User: The target is an asparaginase/glutaminase C-terminal domain-containing protein from a Chloroflexota bacterium: MSNHDTLPRVDIVYAYGGSDRLLIDAVRENRSDGMVMSGFGSGTFPPIMLEAGSDSIKEGMAVVLASRSTAGRIVSTPKTSKLGFVVADNLHPQKARILLMLSLTLTSDVVVIQEFFDEF
The starting design is a 75-residue minibinder: SKKEEEARRRYEERLEKLESMIDSGNATRKELIEAFLEYLKAEKELEREEKGIDEEFIEEFDEEAADKFLEAFSN

The two are predicted to dock like this:
Amino acid sequence: MSNHDTLPRVDIVYAYGGSDRLLIDAVRENRSDGMVMSGFGSGTFPPIMLEAGSDSIKEGMAVVLASRSTAGRIVSTPKTSKLGFVVADNLHPQKARILLMLSLTLTSDVVVIQEFFDEF
Amino acid sequence: SKKEEEARRRYEERLEKLESMIDSGNATRKELIEAFLEYLKAEKELEREEKGIDEEFIEEFDEEAADKFLEAFSN
């Protein structure tokens, strides 16, 4: 960082009622280094957003599932794990974005990135 | 409460500092990580004050995990 390298680009996309995949697809087409998907307060995501996030992962993007609620936990499921999502258990999207940016300066390995998120 | 307001102010200050360092592009990786860890500490303090809860129900800031994170960026 002291040599003026730019940080990896990480975008945040929020879920809302009636969410579609437009913004997620735009982030993928822009070739962002990572993305944080912020779910509903219950820790769930519209299925169409998970599908779009999975497409982004297949193209090499690091994708983190997060929640804005400190009381809500993102539940890791066999489906999200198999698709390659990183789960930001109990991290606000803003914090998850910063942690992902820093993690991506070190590695693109999802397993290692998940270990960083498990510790924070 | 007054304690909650102070904790919120510290949290907001740490977050603002971190975002400014990210936007400037002049901070070293170590400086960014240290600021991030200070931000995490402030967040844990705010969470404790907001909930007014028994410490057993709120995870404490893990200094050992923070040290491991810093070590990863030293290589």
Where do they meet?

Reply: The binder's three helices cover a largely helical site. The target offers hydrophobic Ile98, Leu99, Leu102, Leu106 and Phe116, loop residues Leu7 and Phe120, and polar Lys95, Thr105 and Glu119. All structures and binding effects here are computed estimates, untested by experiment. Each variant is compared with the parent, the best design so far.

User: Is E12M/A66S predicted to be neutral for binding?

Reply: No, it is predicted to help, and becomes the parent. Binder position 12 has no steady target contact either way, and Ser66 gives up alanine's faint touch on target Phe120. The pose shifts, bringing binder Leu15 against target His92 and letting binder Arg29 hydrogen-bond to target Thr105. The benefit may be indirect, and neither substitution can be credited alone.

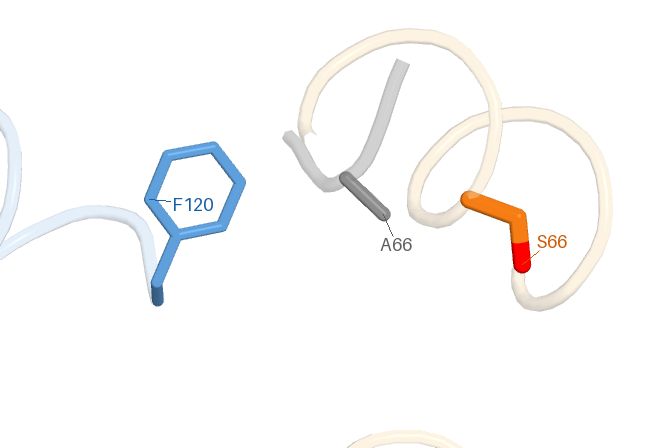
A66S near target Phe120, with the old side chain gray, the new one orange and target residues blue. Only one of the repeated predictions is pictured each time, with dashes for its possible hydrogen bonds; the description keeps to bonds found in a majority of the models.

User: How does F36H/F73M compare with the parent in predicted affinity?

Reply: It falls far short, with no reliable pose to inspect. In the parent, binder Phe36 lies against target Lys95, Ile98, Leu99 and Leu102, while binder Phe73 meets target Leu102, Ser103, Leu106, Phe116 and Phe120. Polar histidine and flexible methionine probably replace those broad hydrophobic rings poorly.

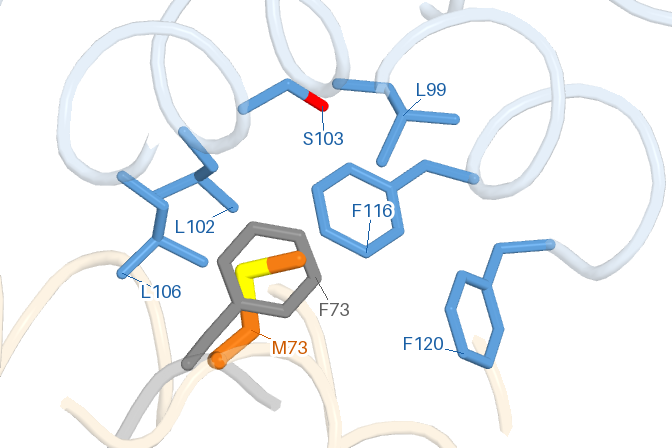
F73M with target Leu102, Leu106, Phe116 and Phe120.

User: True or false: L18R/A27H would cost predicted binding.

Reply: True, the predicted loss is large. Binder Leu18 rests on target Ile98, whereas Arg18 finds no steady partner. Binder His27, like alanine, only grazes target Leu7. A charge beside a hydrophobic patch may be unfavorable, and binder Phe36 also loses target Leu102.

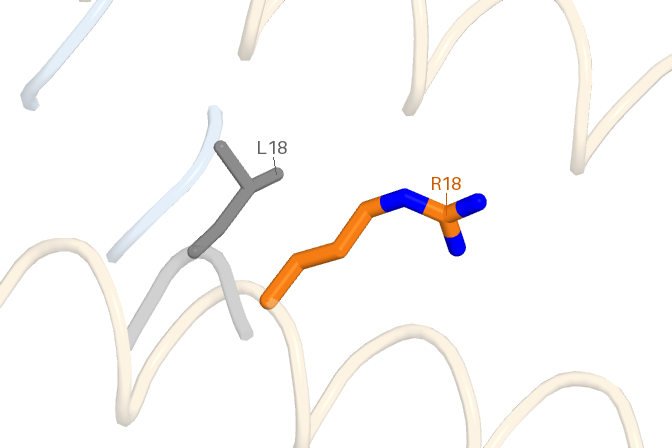
L18R, with the old binder laid onto the new pose and no target residue close enough to draw.

User: Does E19S/R29V leave modelled binding unchanged?

Reply: No, it is modelled as detrimental. Binder Ser19 loses glutamate's contact with target Gln94. Binder Val29 still touches target Thr105, but lacks arginine's hydrogen bond to it and its reach to target Leu7. Both shorter side chains give something up, so either could be responsible.

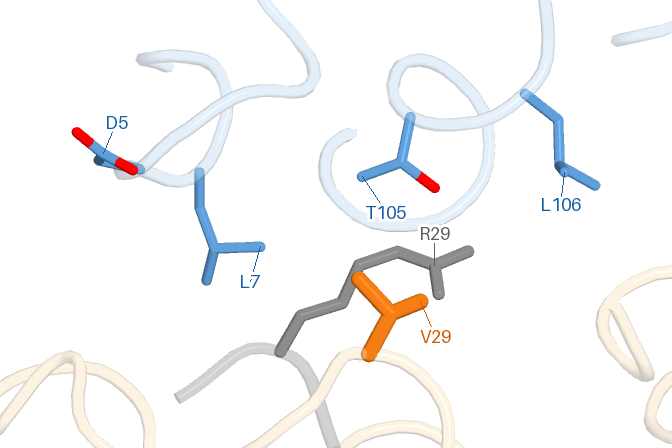
R29V with target Leu7, Thr105 and Leu106.

User: Where does A27V/F73Y stand against the parent?

Reply: Its predicted affinity is lower. Binder Val27 makes fuller contact with target Leu7, but binder Tyr73 keeps only target Leu106 of phenylalanine's partners. The added hydroxyl may be hard to accommodate in that mostly nonpolar pocket.

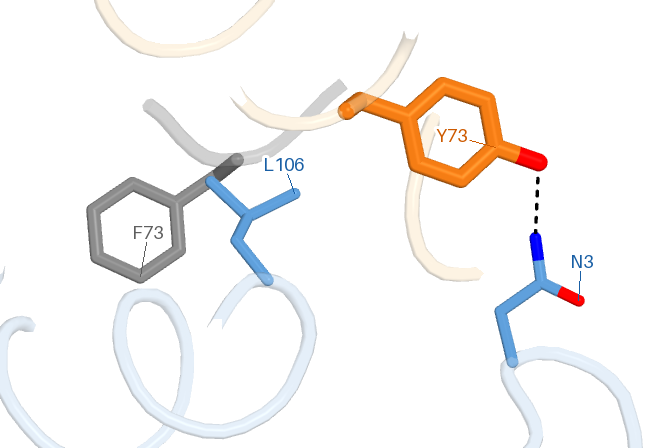
F73Y with target Asn3 and Leu106, the old binder laid onto the new pose.

User: True or false: F36L/F73V would weaken modelled binding.

Reply: True, it is modelled as much weaker, and no trustworthy pose emerges. Both binder phenylalanines give way to smaller aliphatic side chains. Hydrophobicity alone seems insufficient around target Leu102, though the two substitutions cannot be separated.

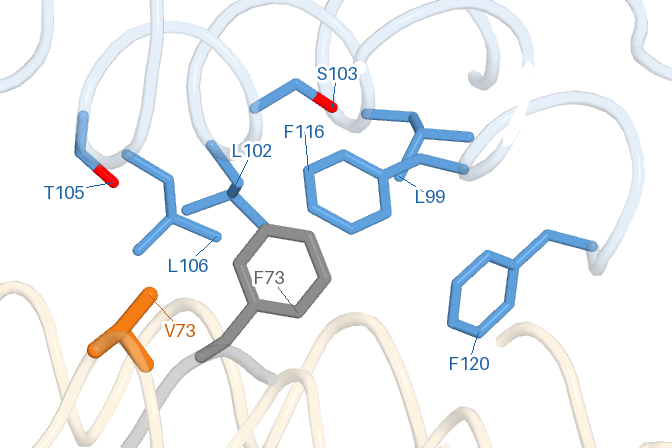
F73V with target Leu102, Leu106, Phe116 and Phe120.

User: Is R29I/F73Y a neutral change in the predictions?

Reply: No, predicted binding declines. Binder Ile29 touches target Thr105 but loses arginine's hydrogen bond and its contact with target Leu7. In a shifted pose, binder Tyr73 hydrogen-bonds to target Thr105 and the backbone of target Leu102, yet keeps only Leu106 of its packing partners. New hydrogen bonds apparently do not repay the losses.

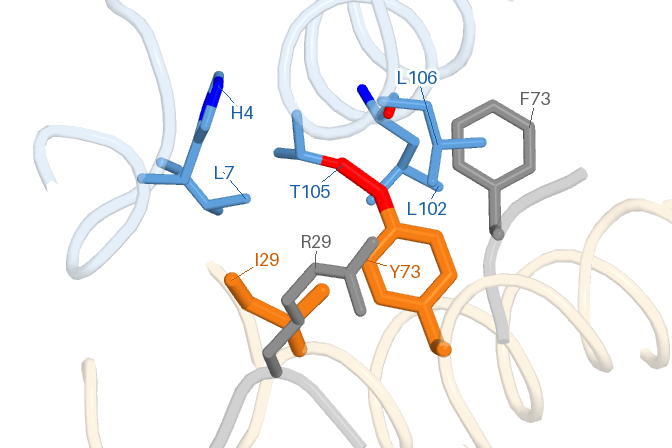
F73Y and R29I with target Leu7, Leu102, Thr105 and Leu106, the old binder laid onto the new pose.

User: How does L18A/A65T compare in predicted affinity?

Reply: It outperforms the parent and takes its place. Binder Ala18 only brushes target Ile98, where leucine sat firmly, and binder Thr65 grazes target Phe120 as alanine did. Binder Leu15 gains target Gln94. A smaller residue 18 might let the first helix settle, but the contacts do not clearly explain the gain.

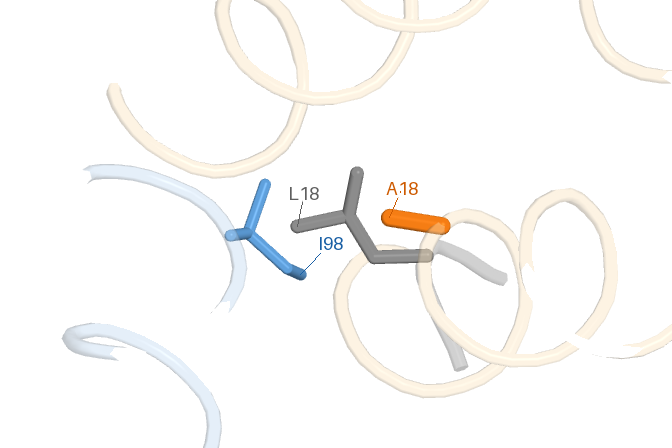
L18A beside target Ile98.

User: True or false: I22E/K68I would reduce predicted binding.

Reply: True, it is predicted to drop sharply. Binder Glu22 forms a salt bridge with target Arg97 and keeps target Met101, but loses isoleucine's contact with target Ile98. Binder Ile68 retains target Phe120 and adds target Glu119, without lysine's complementary charge. Placing a carboxylate by hydrophobic residues may cost more than the salt bridge returns.

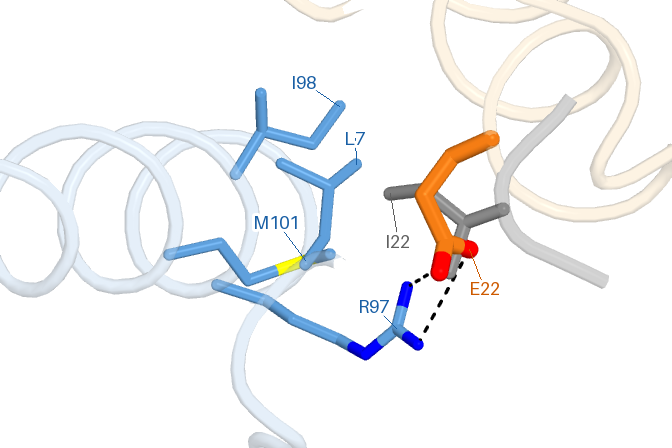
I22E with target Arg97, Ile98 and Met101.

User: Is E19K/F36W expected to be neutral?

Reply: No, it is expected to harm binding. Binder Lys19 touches target Gln94 as glutamate did. Binder Trp36 keeps target Lys95 and Ile98 and reaches Phe120, but leaves Leu99 and Leu102. The larger ring probably fits this hollow less well, although the charge reversal may contribute.

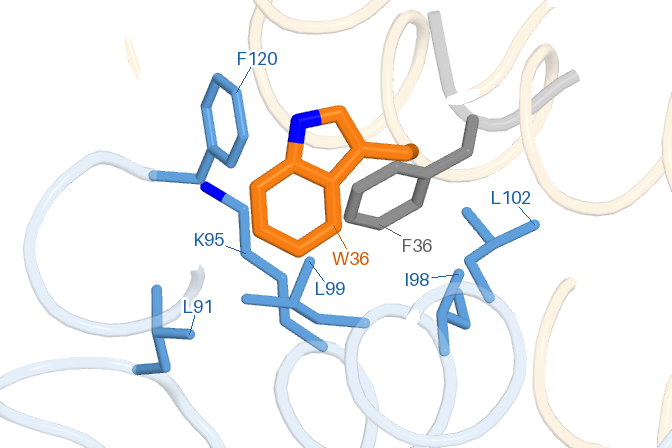
F36W with target Lys95, Ile98, Leu99, Leu102 and Phe120.

User: How does I22Y/A27Q measure up to the parent?

Reply: Its predicted affinity is far lower. Binder Tyr22 trades target Ile98 for Arg97 while keeping Met101, and binder Gln27 still just skims target Leu7. Binder Tyr11 loses a hydrogen bond to target His92. A bulky ring at 22 may displace the first helix.

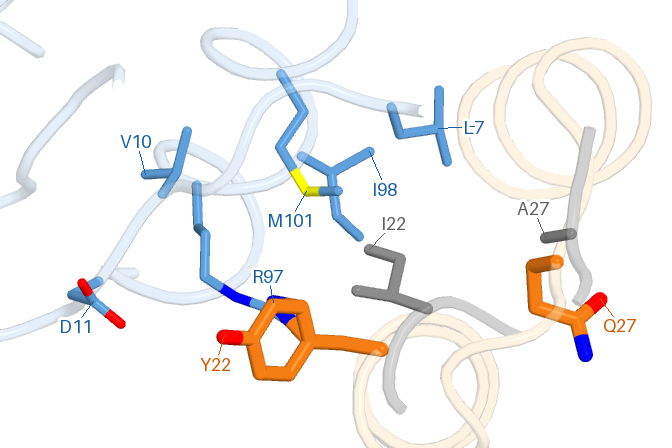
I22Y and A27Q with target Leu7, Arg97, Ile98 and Met101.

User: True or false: I22F/R29Y would sacrifice modelled binding.

Reply: True, the modelled loss is severe, and the binder's placement is too uncertain to read contacts. Rings replace binder Ile22, which meets target Ile98 and Met101, and binder Arg29, which hydrogen-bonds to target Thr105. Crowding is a plausible but unconfirmed cause.

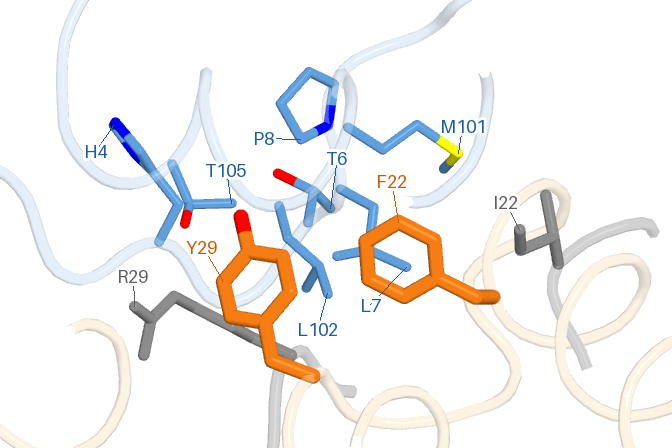
R29Y and I22F with target Leu7, Met101 and Thr105, the variant laid onto the parent's pose.

User: Does I22V/Y39F leave predicted binding where it is?

Reply: No, it is predicted to be beneficial and becomes the parent. Binder Val22 keeps target Met101 and releases Ile98. Binder Phe39 stays against target Lys95, while the hydrogen bonds from binder Tyr39 and Tyr11 to target His92 disappear. Lost contacts do not explain a gain, but a compact hydrophobic residue at 22 fits the pattern of earlier variants.

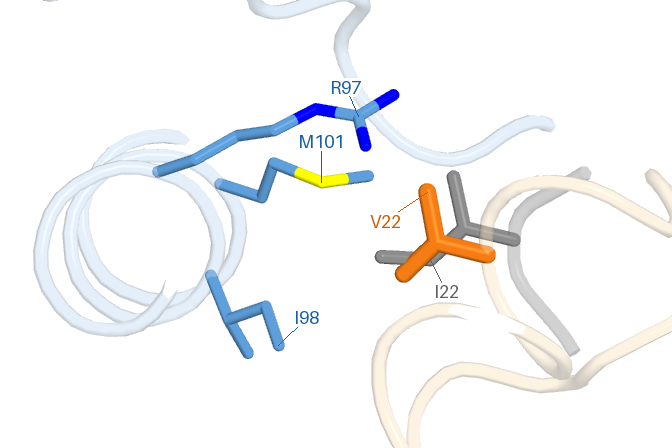
I22V with target Arg97, Ile98 and Met101.

User: How does R29Y/L32F compare in modelled affinity?

Reply: It falls short of the parent. Binder Tyr29 meets target Leu102, abandoning arginine's contacts with target Leu7 and Thr105. Binder Phe32 keeps target Ile98 and Leu102 but also loses Leu7. Arginine's long chain and hydrogen-bonding tip seem hard to replace here.

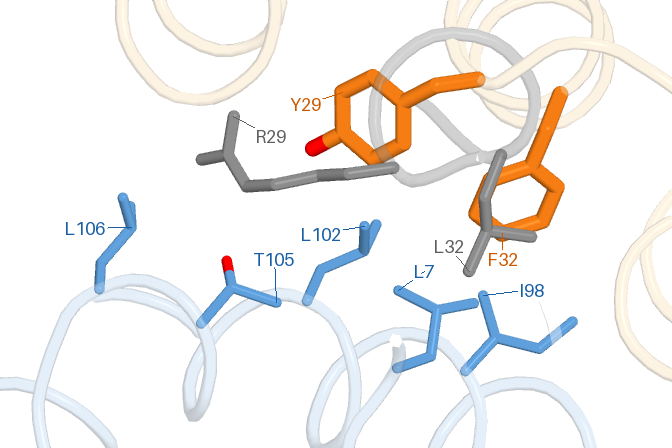
R29Y and L32F with target Leu7, Ile98, Leu102 and Thr105.

User: True or false: A18L/F73L would lower predicted affinity.

Reply: True, the prediction is much lower. Binder Leu18 regains target Ile98, but binder Leu73 holds only target Leu102 and Leu106, losing Ser103, Phe116 and Phe120. Leucine probably underfills the pocket, and restoring bulk at 18 may add to the cost.

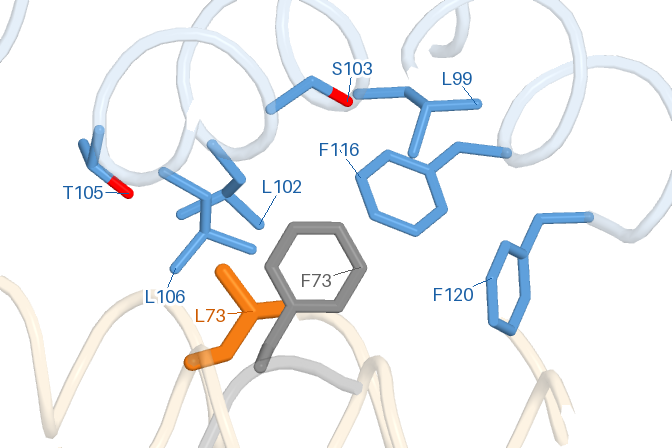
F73L with target Leu102, Leu106, Phe116 and Phe120.

User: Is T28S/E43K neutral as far as predicted binding goes?

Reply: No, it is predicted to be strongly detrimental. Neither threonine nor serine at binder position 28 steadily contacts the target. Binder Glu43 forms a salt bridge with target Lys95, whereas Lys43 puts a positive charge beside it. Turning attraction into repulsion is the likeliest cause.

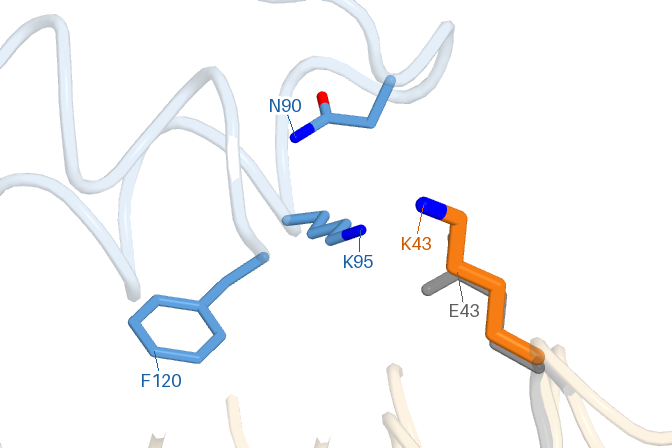
E43K with target Asn90, Lys95 and Phe120.

User: Where does F36M/F39Y stand in predicted affinity?

Reply: It is far below the parent. Binder Met36 keeps only target Ile98, losing Lys95, Leu99 and Leu102. Binder Tyr39 lies against target Lys95 as phenylalanine did. Earlier parents carried Tyr39, so the missing ring at 36 is the stronger suspect.

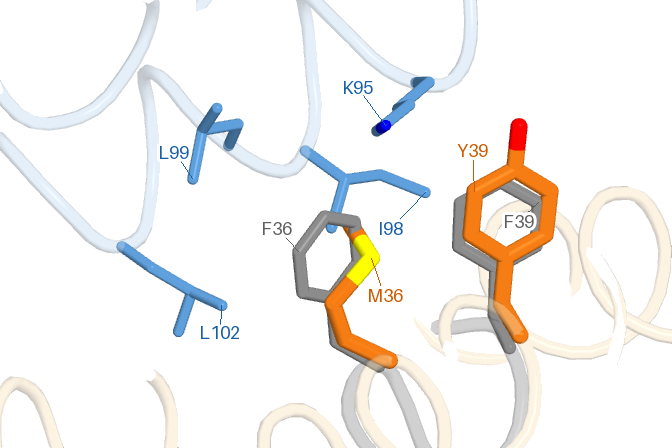
F36M and F39Y with target Lys95, Ile98, Leu99 and Leu102.

User: True or false: I33W/F73V would cost modelled binding.

Reply: True, much is lost in the model. Binder Trp33 keeps target Leu102 and adds Phe120, but binder Val73 retains only target Leu106. Binder Lys68 also loses its salt bridge with target Glu119. Extra bulk at 33 apparently cannot make up for a small residue at 73.

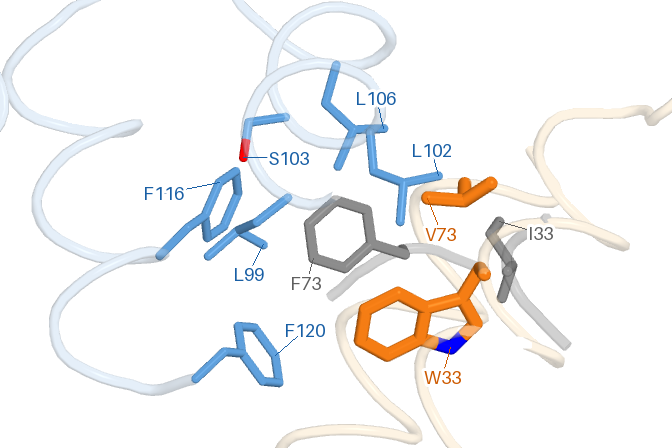
F73V and I33W with target Leu102, Leu106, Phe116 and Phe120.

User: Which design is best overall?

Reply: The one carrying E12M/L18A/I22V/Y39F/A65T/A66S, which has a confidently modelled interface and is predicted to bind far better than the start: SKKEEEARRRYMERLEKAESMVDSGNATRKELIEAFLEFLKAEKELEREEKGIDEEFIEEFDEETSDKFLEAFSN

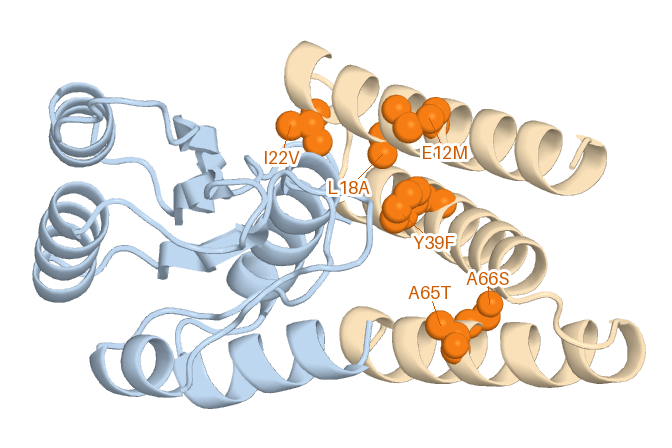
The final complex, with the target pale blue, the binder pale orange and side chains that differ from the start as orange spheres.

User: What does this target want from a binder?

Reply: The predictions favor phenylalanine at binder positions 36 and 73, covering the target's hydrophobic surface from Ile98 and Leu102 to Phe116 and Phe120. Binder Leu32, Ile33 and Phe69 complete the packing around target Leu102.

Around that core, they favor binder Arg29 hydrogen-bonding to target Thr105, and binder Glu43, Lys68 and Asp23 pairing with target Lys95, Glu119 and Arg97, respectively. Small nonpolar residues appear to suit binder positions 18 and 22, with Phe39 against target Lys95.

They disfavor replacing either central phenylalanine or Arg29, charges at 18 or 22, rings at 22, and a positive charge facing target Lys95. Because every variant pairs two substitutions, each single-position preference remains an inference.